# Editing a minibinder against a DUF6699 domain

The binder covers a patch of β-strands and adjoining loops on a DUF6699 domain-containing protein from Microascaceae. A proline and a leucine form one edge of this surface. Around the strands lie an acidic loop, a glutamine from a helix, and a C-terminal tail that begins with small polar residues.

Target sequence: MAATAKKTDVRNINDLEKEGIELKISPETQKTGWKINTSPSTVDDPAVLKELLTTPAVKRIDLQFPLGIEVTARNLKGVTIKDALDAIHKAYKKRADDELDNPYLAGFEWDKEESWTKLIVHLSKTSSAPIEKKKKK

Starting binder, a helical protein of 87 residues: MSAREEAERIYLRWIRRFLWYVKNGFSEEQLQEALEEIAEFLEEYGDEISEEIVRKAERLARRAYRDDPRALKLLRKLLERFERRLQ

Structure prediction before any mutation:
Amino acid sequence: MAATAKKTDVRNINDLEKEGIELKISPETQKTGWKINTSPSTVDDPAVLKELLTTPAVKRIDLQFPLGIEVTARNLKGVTIKDALDAIHKAYKKRADDELDNPYLAGFEWDKEESWTKLIVHLSKTSSAPIEKKKKK
Amino acid sequence: MSAREEAERIYLRWIRRFLWYVKNGFSEEQLQEALEEIAEFLEEYGDEISEEIVRKAERLARRAYRDDPRALKLLRKLLERFERRLQ
């Protein structure tokens, strides 16, 4: 019979390529309003921090920045948005505002033609988010 | 890493970010800001950007092309700007 797929299945990211599973990133990461040299608790909506970073959930993921810096987020129960922001903050927390041309987290990109196991970190000069359609109540 | 190599890495990352904004439905204000950052960068450092890097940026743009009418318009503008720099 057909297997039941569940979001709580936590994967080793190195297995995704062999299984042909494409990683999807939480859209909440695109609207955090967060400056990377400040505490992750300062995101616009802290409730999103406990959500999983990706679908499927992974135990470990590398985050690649524009100038070659790379940080790693780990969580055996599945990397959360908080885990990713904590890893970033650890690398940037001592940077003053005038040391960062693009201080806001704009989001993450997964591109299998670049890497199956790393996310590209996009930073921005100003706070930004995708346009959302107004939803019915 | 040389200043040229660093400039080329920044250029490609800003092109990639612009294309990613288009794909993900960011506002036209954000897209215009990203284009202006690229244009300002090219005005200052454009002579340091090799043709190989311009071609790589063009390939990235074609992959992002897809079914977004706004992306097609912006892609055309981007390619025209790069072609002027190659000439």

All structures and binding outcomes here are computational estimates, and none has been measured. The binder's helix 1 lies across the strands, while the following loop and helix 2 meet the tail. Target residues are marked as such, and all others belong to the binder. Each step starts from the best design so far and is compared with it.

## Helix 1 and its neighbours over the strands

Step 1 is Arg17Tyr+Gly25Pro+Arg63Glu. Arg17 rests on target His122 and hydrogen-bonds to the target Leu123 backbone, Gly25 pairs backbones with target Ile131, and Arg63 forms salt bridges with target Asp111 and Glu113. Predicted binding after these edits is much weaker. The variant cannot be placed reliably, so its contacts are unknown. Lost backbone bonding and a glutamate facing an acidic loop are possible causes.

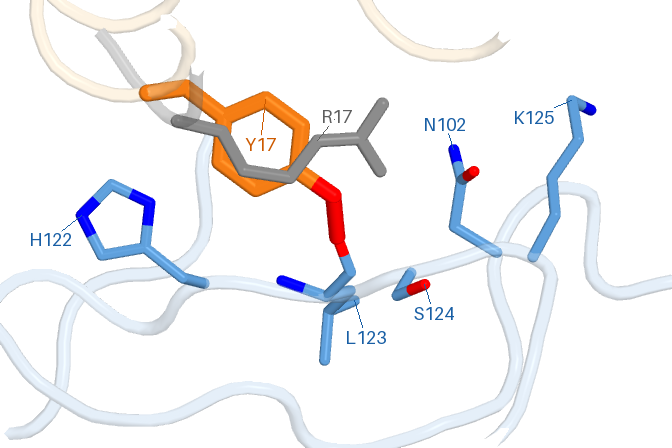
Arg17Tyr, with the old side chain gray, the new one orange, and target residues including His122 and Leu123 blue. Dashes in these pictures mark polar contacts in a single prediction; the text counts only contacts that most of the models share.

Step 2 is Arg13Val+Arg16Lys+Trp20Tyr. Arg13 bonds to the backbone of target Gln64, Phe65 and Val121. Arg16 pairs with target Glu109, Asp111 and Glu114, and Trp20 covers target Gln30, Ala106 through Glu109, and His122. With these edits on the binder, modelled binding is sharply down. Val13 keeps only target Pro66, and Lys16 only target Glu114, while Tyr20 retains much of the ring packing. Lysine may span the acidic cluster less well than arginine, though no edit is isolated.

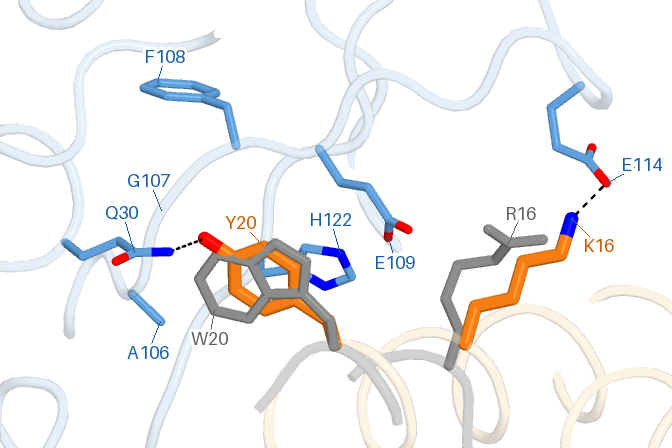
Trp20Tyr+Arg16Lys beside target Gln30, Phe108, Glu109, Glu114 and His122.

Step 3 is Trp14Leu+Tyr21Phe+Glu37Asp. Trp14 grazes target Asn102, Tyr21 brushes target Ala106, Leu123 and Ser124, and Glu37 forms a salt bridge with target Lys125. Evaluated for its effect on binding, the set is predicted to be about neutral. Phe21 settles against target Ala106, Leu14 makes no lasting contact, and Asp37 loses the bridge. That bridge may matter little, or small gains may offset it.

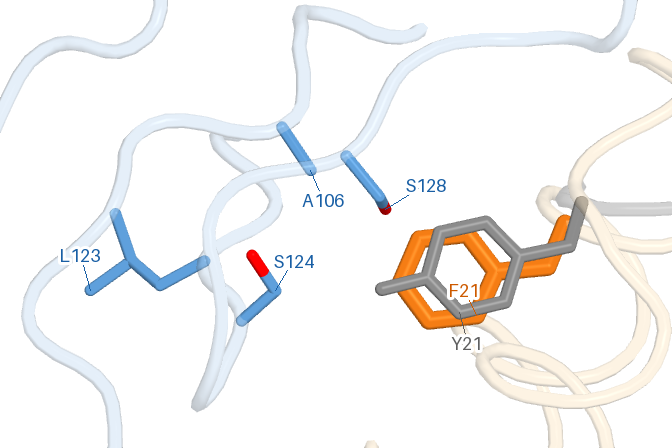
Tyr21Phe near target Ala106, Leu123 and Ser124.

Step 4 is Ile10Leu+Tyr21Trp+Phe26Gln. Ile10 leans on target Leu67, Tyr21 skims the strands, and Phe26 lies along target Ser128, Ala129 and Pro130. The combination greatly weakens predicted binding. No dependable arrangement of the complex emerges, so crowding at position 21 and loss of the ring at 26 remain guesses.

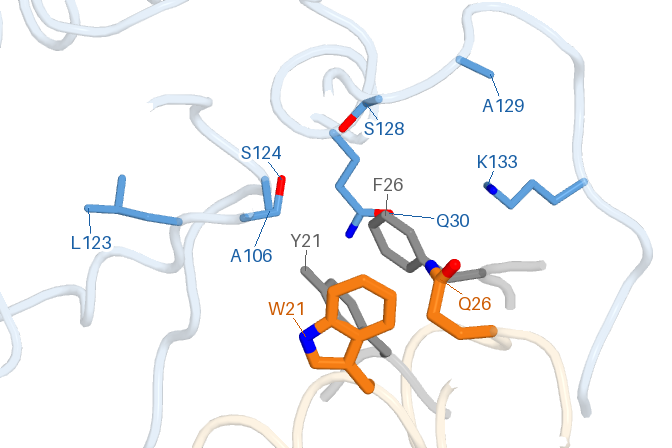
Phe26Gln+Tyr21Trp with target Ala106, Leu123, Ser128 and Ala129.

Step 5 is Arg17Glu+Tyr21Leu+Arg63Glu. Arg17 engages target His122 and Leu123, Tyr21 sits loosely by target Ala106, and Arg63 meets the acidic loop. Versus the best design so far, this variant is predicted to be a far weaker binder. Glu17 hydrogen-bonds to target His122 but loses the backbone bond, Leu21 and Glu63 are disengaged, and packing thins along helix 1. Reversing these charges near an acidic surface probably contributes.

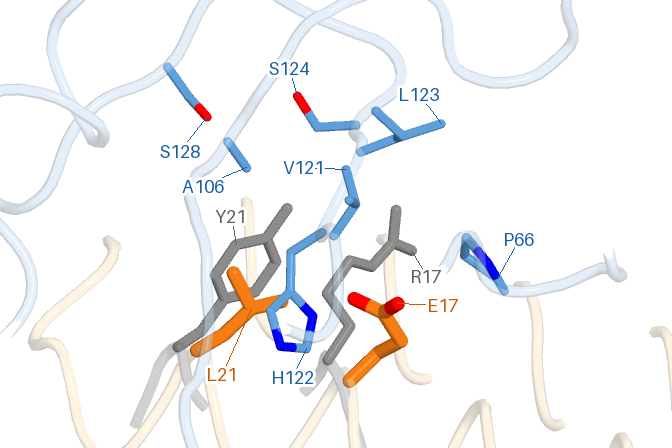
Arg17Glu+Tyr21Leu near target Ala106, His122 and Leu123.

Step 6 is Phe26Met+Glu33His+Glu37Leu. Phe26 covers target Ser128 through Pro130, Glu33 hydrogen-bonds to target Thr126, and Glu37 pairs with target Lys125. Binding after these edits is expected to be much weaker. The placement is too uncertain to explain why, although every edit alters a contact with the tail.

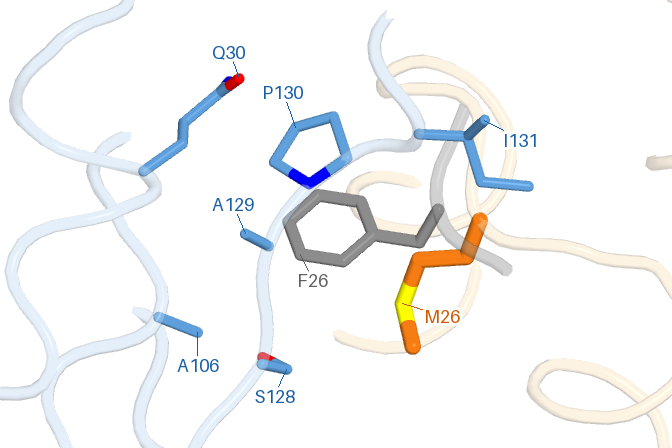
Phe26Met, laid onto the earlier design's pose, by target Ser128, Ala129 and Pro130.

Step 7 is Ile10Leu+Arg13His. Ile10 touches target Leu67, while Arg13 adds packing against target Pro66 and Ile120 to its backbone bonds. With this pair on the binder, predicted binding is up, and both edits are carried forward. Leu10 stays on target Leu67, and His13 keeps only target Pro66. These contacts do not explain the gain. A compact ring may suit the proline, or leucine may favor the helix, but the edits are not separated.

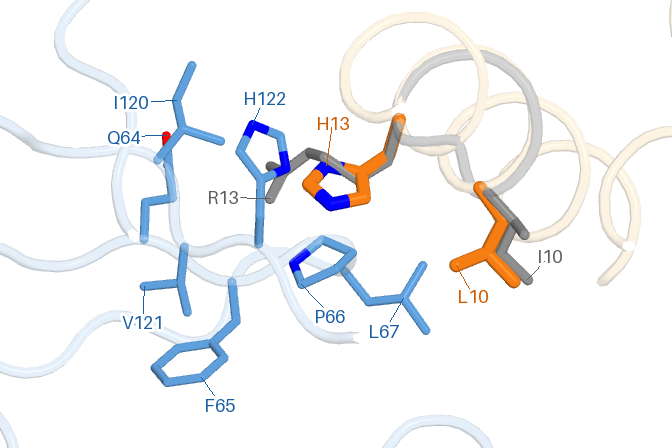
Arg13His+Ile10Leu beside target Pro66, Leu67, Ile120 and Val121.

## The aromatic patch and the target's tail

Step 8 is Trp20Phe+Tyr21Phe+Glu83Lys. Trp20 spans the central strands, Tyr21 lightly meets their edge, and Glu83 has no stable target contact. The computed call on binding is roughly neutral, and the edits are not kept. Phe20 preserves the tryptophan's contacts except target Ala106, which Phe21 picks up, and Lys83 stays uninvolved. A smaller ring seems sufficient here.

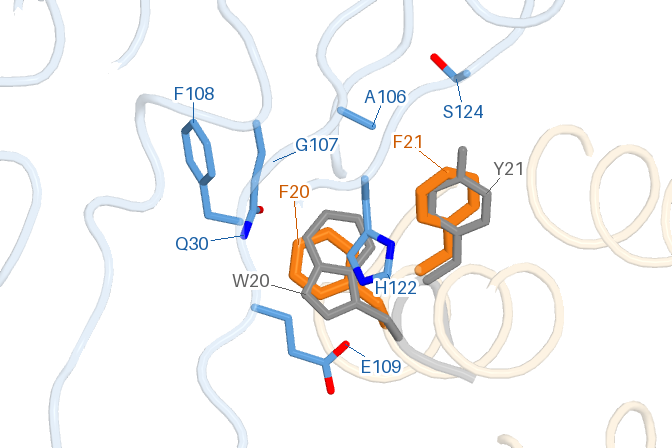
Trp20Phe+Tyr21Phe over target Ala106 through Glu109 and His122.

Step 9 is Phe26Tyr+Arg63Gly. Phe26 now rests on target Ala129 and Pro130, and Arg63 pairs with target Asp111 and Glu113. The edits have essentially no effect on modelled binding. Tyr26 keeps the packing and adds target Ser128, while Gly63 contacts nothing consistently. The Arg63 salt bridges look dispensable, unless the tyrosine compensates for them.

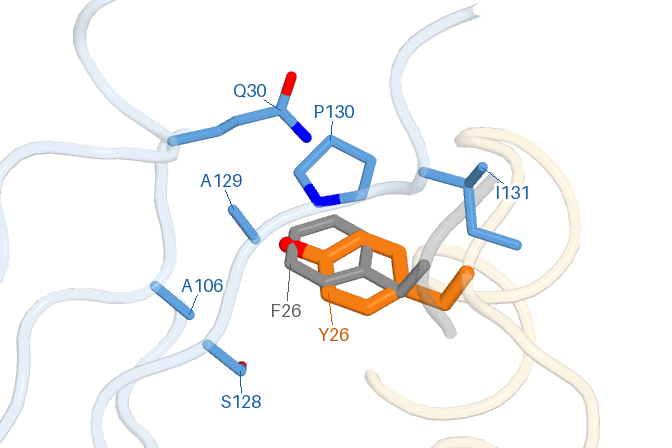
Phe26Tyr alongside target Ser128, Ala129 and Pro130.

Step 10 is Gln30Thr+Glu33Ile, on helix 2. The binder's Gln30 hydrogen-bonds to target Ser128, and Glu33 to target Thr126. Versus the best design so far, the variant is predicted to bind about equally well. Both bonds disappear, leaving Thr30 in faint contact with target Ser128. Such polar bonds may earn little because water can replace them.

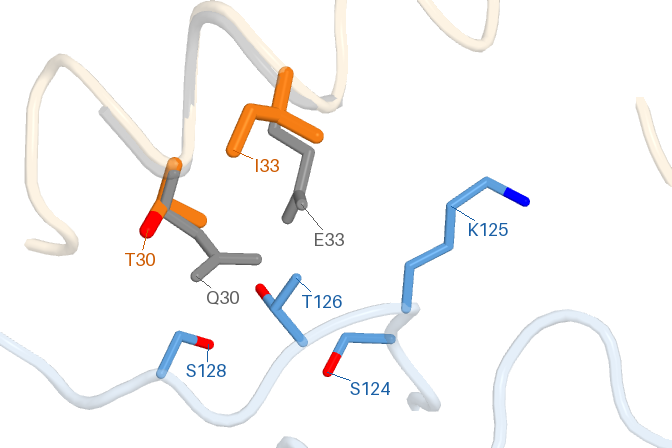
Gln30Thr+Glu33Ile facing target Lys125, Thr126 and Ser128.

Step 11 is Trp20Phe+Leu31Lys. Trp20 lies on the central strands and target Gln30, whereas Leu31 does not engage the target. Computed binding after these edits is about the same. Phe20 again holds most of the patch, and Lys31 finds no partner. His13 gains a bond to the target Val121 backbone as Arg16 and Phe26 shed some packing, changes that may cancel.

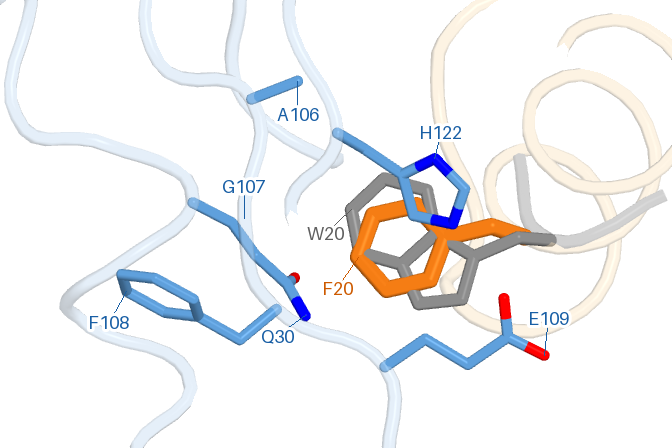
Trp20Phe against target Gln30, Gly107, Phe108 and His122.

## The length of helix 1 and its flanks

Step 12 is Leu10Gln+Trp14Tyr+Arg17Met. Leu10 sits on target Leu67, Trp14 just reaches target Asn102, and Arg17 bonds to the target Leu123 backbone. With these edits on the binder, predicted binding falls steeply. Gln10 nearly leaves target Leu67, and Tyr14 has no lasting contact. Met17 lies along target His122 through Ser124 but cannot donate arginine's hydrogen bond. That loss and the weakened hydrophobic edge are both plausible causes.

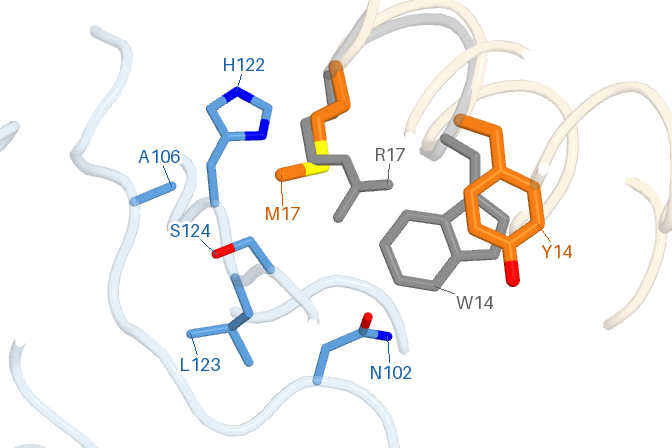
Arg17Met+Trp14Tyr near target Asn102, His122, Leu123 and Ser124.

Step 13 is Trp20Leu+Ser27Leu+Glu33Tyr. Trp20 covers the strands, Ser27 touches target Ile131, and Glu33 bonds to target Thr126. Evaluated for binding, the set is predicted to be strongly unfavorable. Leu20 reaches only target His122, Leu27 loses the tail, and Tyr33 merely brushes target Lys125. A branched side chain probably cannot cover this patch as a flat ring does, though the other edits may share the cost.

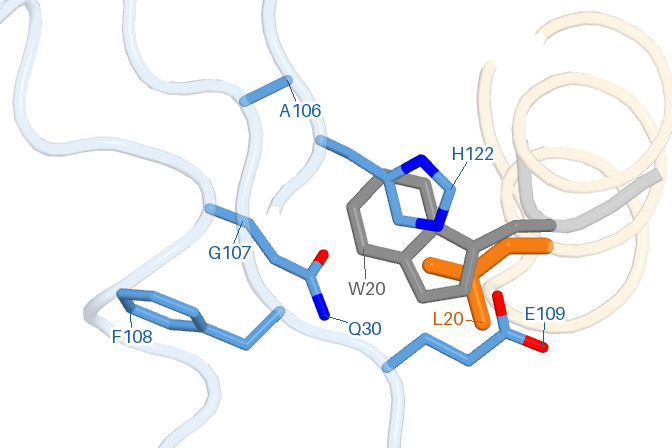
Trp20Leu over target Gly107, Phe108, Glu109 and His122.

Step 14 is Leu10Phe+Arg17Thr+Asn24Ser. Leu10 meets target Leu67, Arg17 holds target His122 and Leu123, and Asn24 hydrogen-bonds to target Gln30. The combination weakens modelled binding. Phe10 and Ser24 keep those partners, while Thr17 bonds to target His122 and misses the target Leu123 backbone. Threonine's short reach is a likely contributor.

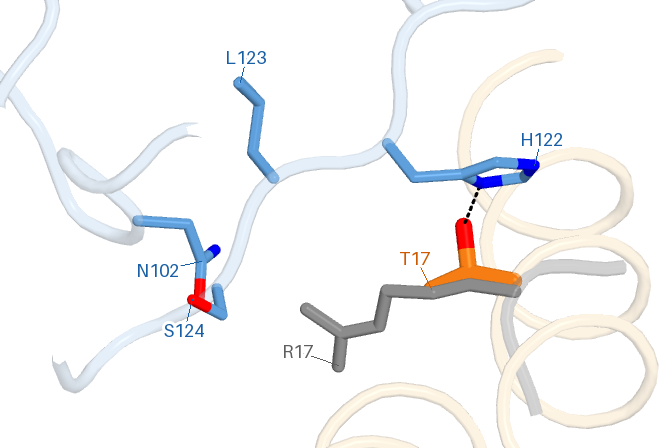
Arg17Thr beside target Asn102, His122 and Leu123.

Step 15 is Trp20Tyr+Glu33Leu. Trp20 contacts target Gln30 and the strands, and Glu33 bonds to target Thr126. Versus the best design so far, this is expected to be a roughly equal binder. Tyr20 keeps most of the packing and hydrogen-bonds to target Gln30 and the target Phe108 backbone, while Leu33 loses contact. Ring coverage appears to count for more than the added bonds.

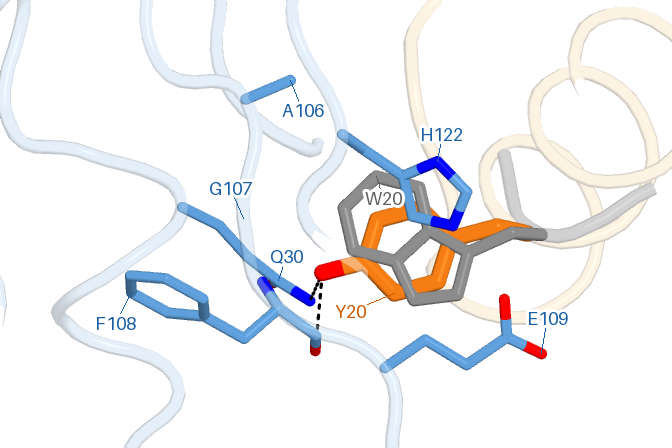
Trp20Tyr with target Gln30, Phe108, Glu109 and His122.

Step 16 is Arg9Tyr+Gly25Leu+Phe26Val. Arg9 leans on target Leu67, Gly25 pairs backbones with target Ile131, and Phe26 rests on target Ala129 and Pro130. Predicted binding after these edits is weaker. Tyr9 touches target Pro66 and Leu67, but Leu25 and Val26 both let go of the tail. The loop's losses probably outweigh any gain at position 9.

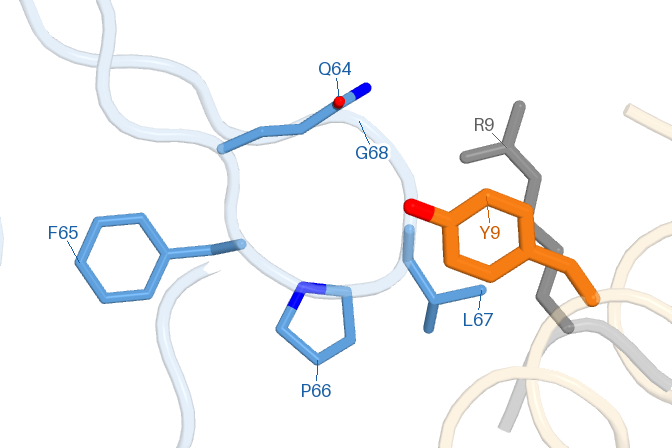
Arg9Tyr next to target Pro66, Leu67 and Gly68.

Step 17 is Arg16Lys+Trp20Ile+Phe26Tyr. Arg16 bridges target Glu109, Asp111 and Glu114, Trp20 lies on the strands, and Phe26 meets the tail. With these edits on the binder, computed binding is far down. No reliable complex is available to inspect. Because Phe26Tyr is tolerated in step 9, suspicion falls on the lysine and the missing ring at position 20.

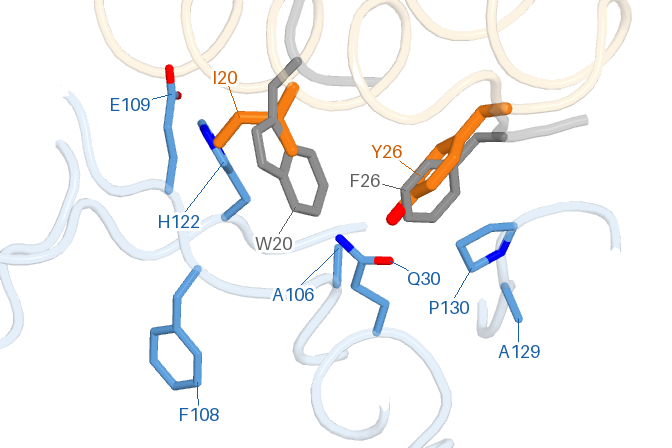
Phe26Tyr+Trp20Ile, laid onto the earlier design's pose, near target Phe108, His122, Ala129 and Pro130.

Step 18 is Arg9Asp+Trp20Phe+Glu37Trp. Arg9 touches target Leu67, Trp20 covers the strands, and Glu37 lies against target Lys125. The predicted call on binding is favorable, and the edits are kept. Asp9 adds a hydrogen bond to the target Leu67 backbone, Phe20 holds most of the central patch, and Trp37 reaches target Asp101 and Asn102. Met1, Leu10 and Phe26 gain packing, while Arg16 loses some. Since Trp20Phe appears earlier in neutral steps, Asp9 or Trp37 is the likelier source of the gain, but neither is tested alone.

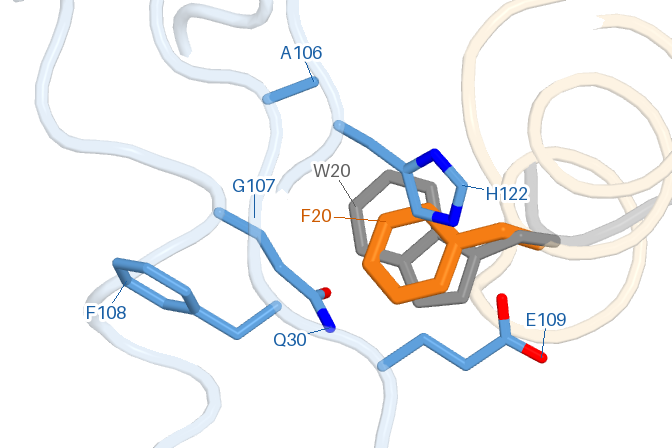
Trp20Phe amid target Gln30, Gly107, Phe108, Glu109 and His122.

## The whole interface

The best design overall comes from step 18 and carries Arg9Asp+Ile10Leu+Arg13His+Trp20Phe+Glu37Trp. It is predicted to bind far better than the start, with a confidently modelled interface.

Final sequence: MSAREEAEDLYLHWIRRFLFYVKNGFSEEQLQEALEWIAEFLEEYGDEISEEIVRKAERLARRAYRDDPRALKLLRKLLERFERRLQ

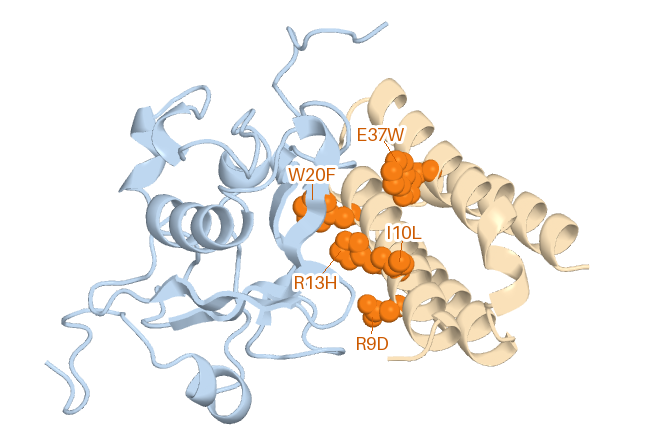
The final complex, with the target pale blue, the binder pale orange, and side chains that differ from the start as orange spheres.

The predictions favor an interface carried by helix 1. Arginine at 16 spans target Glu109, Asp111 and Glu114, and arginine at 17 reaches the target Leu123 backbone. Position 20 suits an aromatic ring, whether tryptophan, phenylalanine or tyrosine. Every variant that replaces either arginine, or puts an aliphatic residue at 20, has weaker predicted binding, although always alongside other edits.

Around this core, the predictions favor hydrophobic Leu10 with His13 and Asp9 at target Pro66 and Leu67, an aromatic residue at 26 beside the tail, and Trp37 against target Asp101 and Asn102. The polar contacts from binder positions 30, 33 and 63 appear more negotiable. The predictions argue against a polar residue at 10, replacing Gly25, or reversing several positive charges on the binding face. They also give little reason to pursue hydrogen bonds for their own sake, since such bonds are lost in one improved design and added in a neutral one.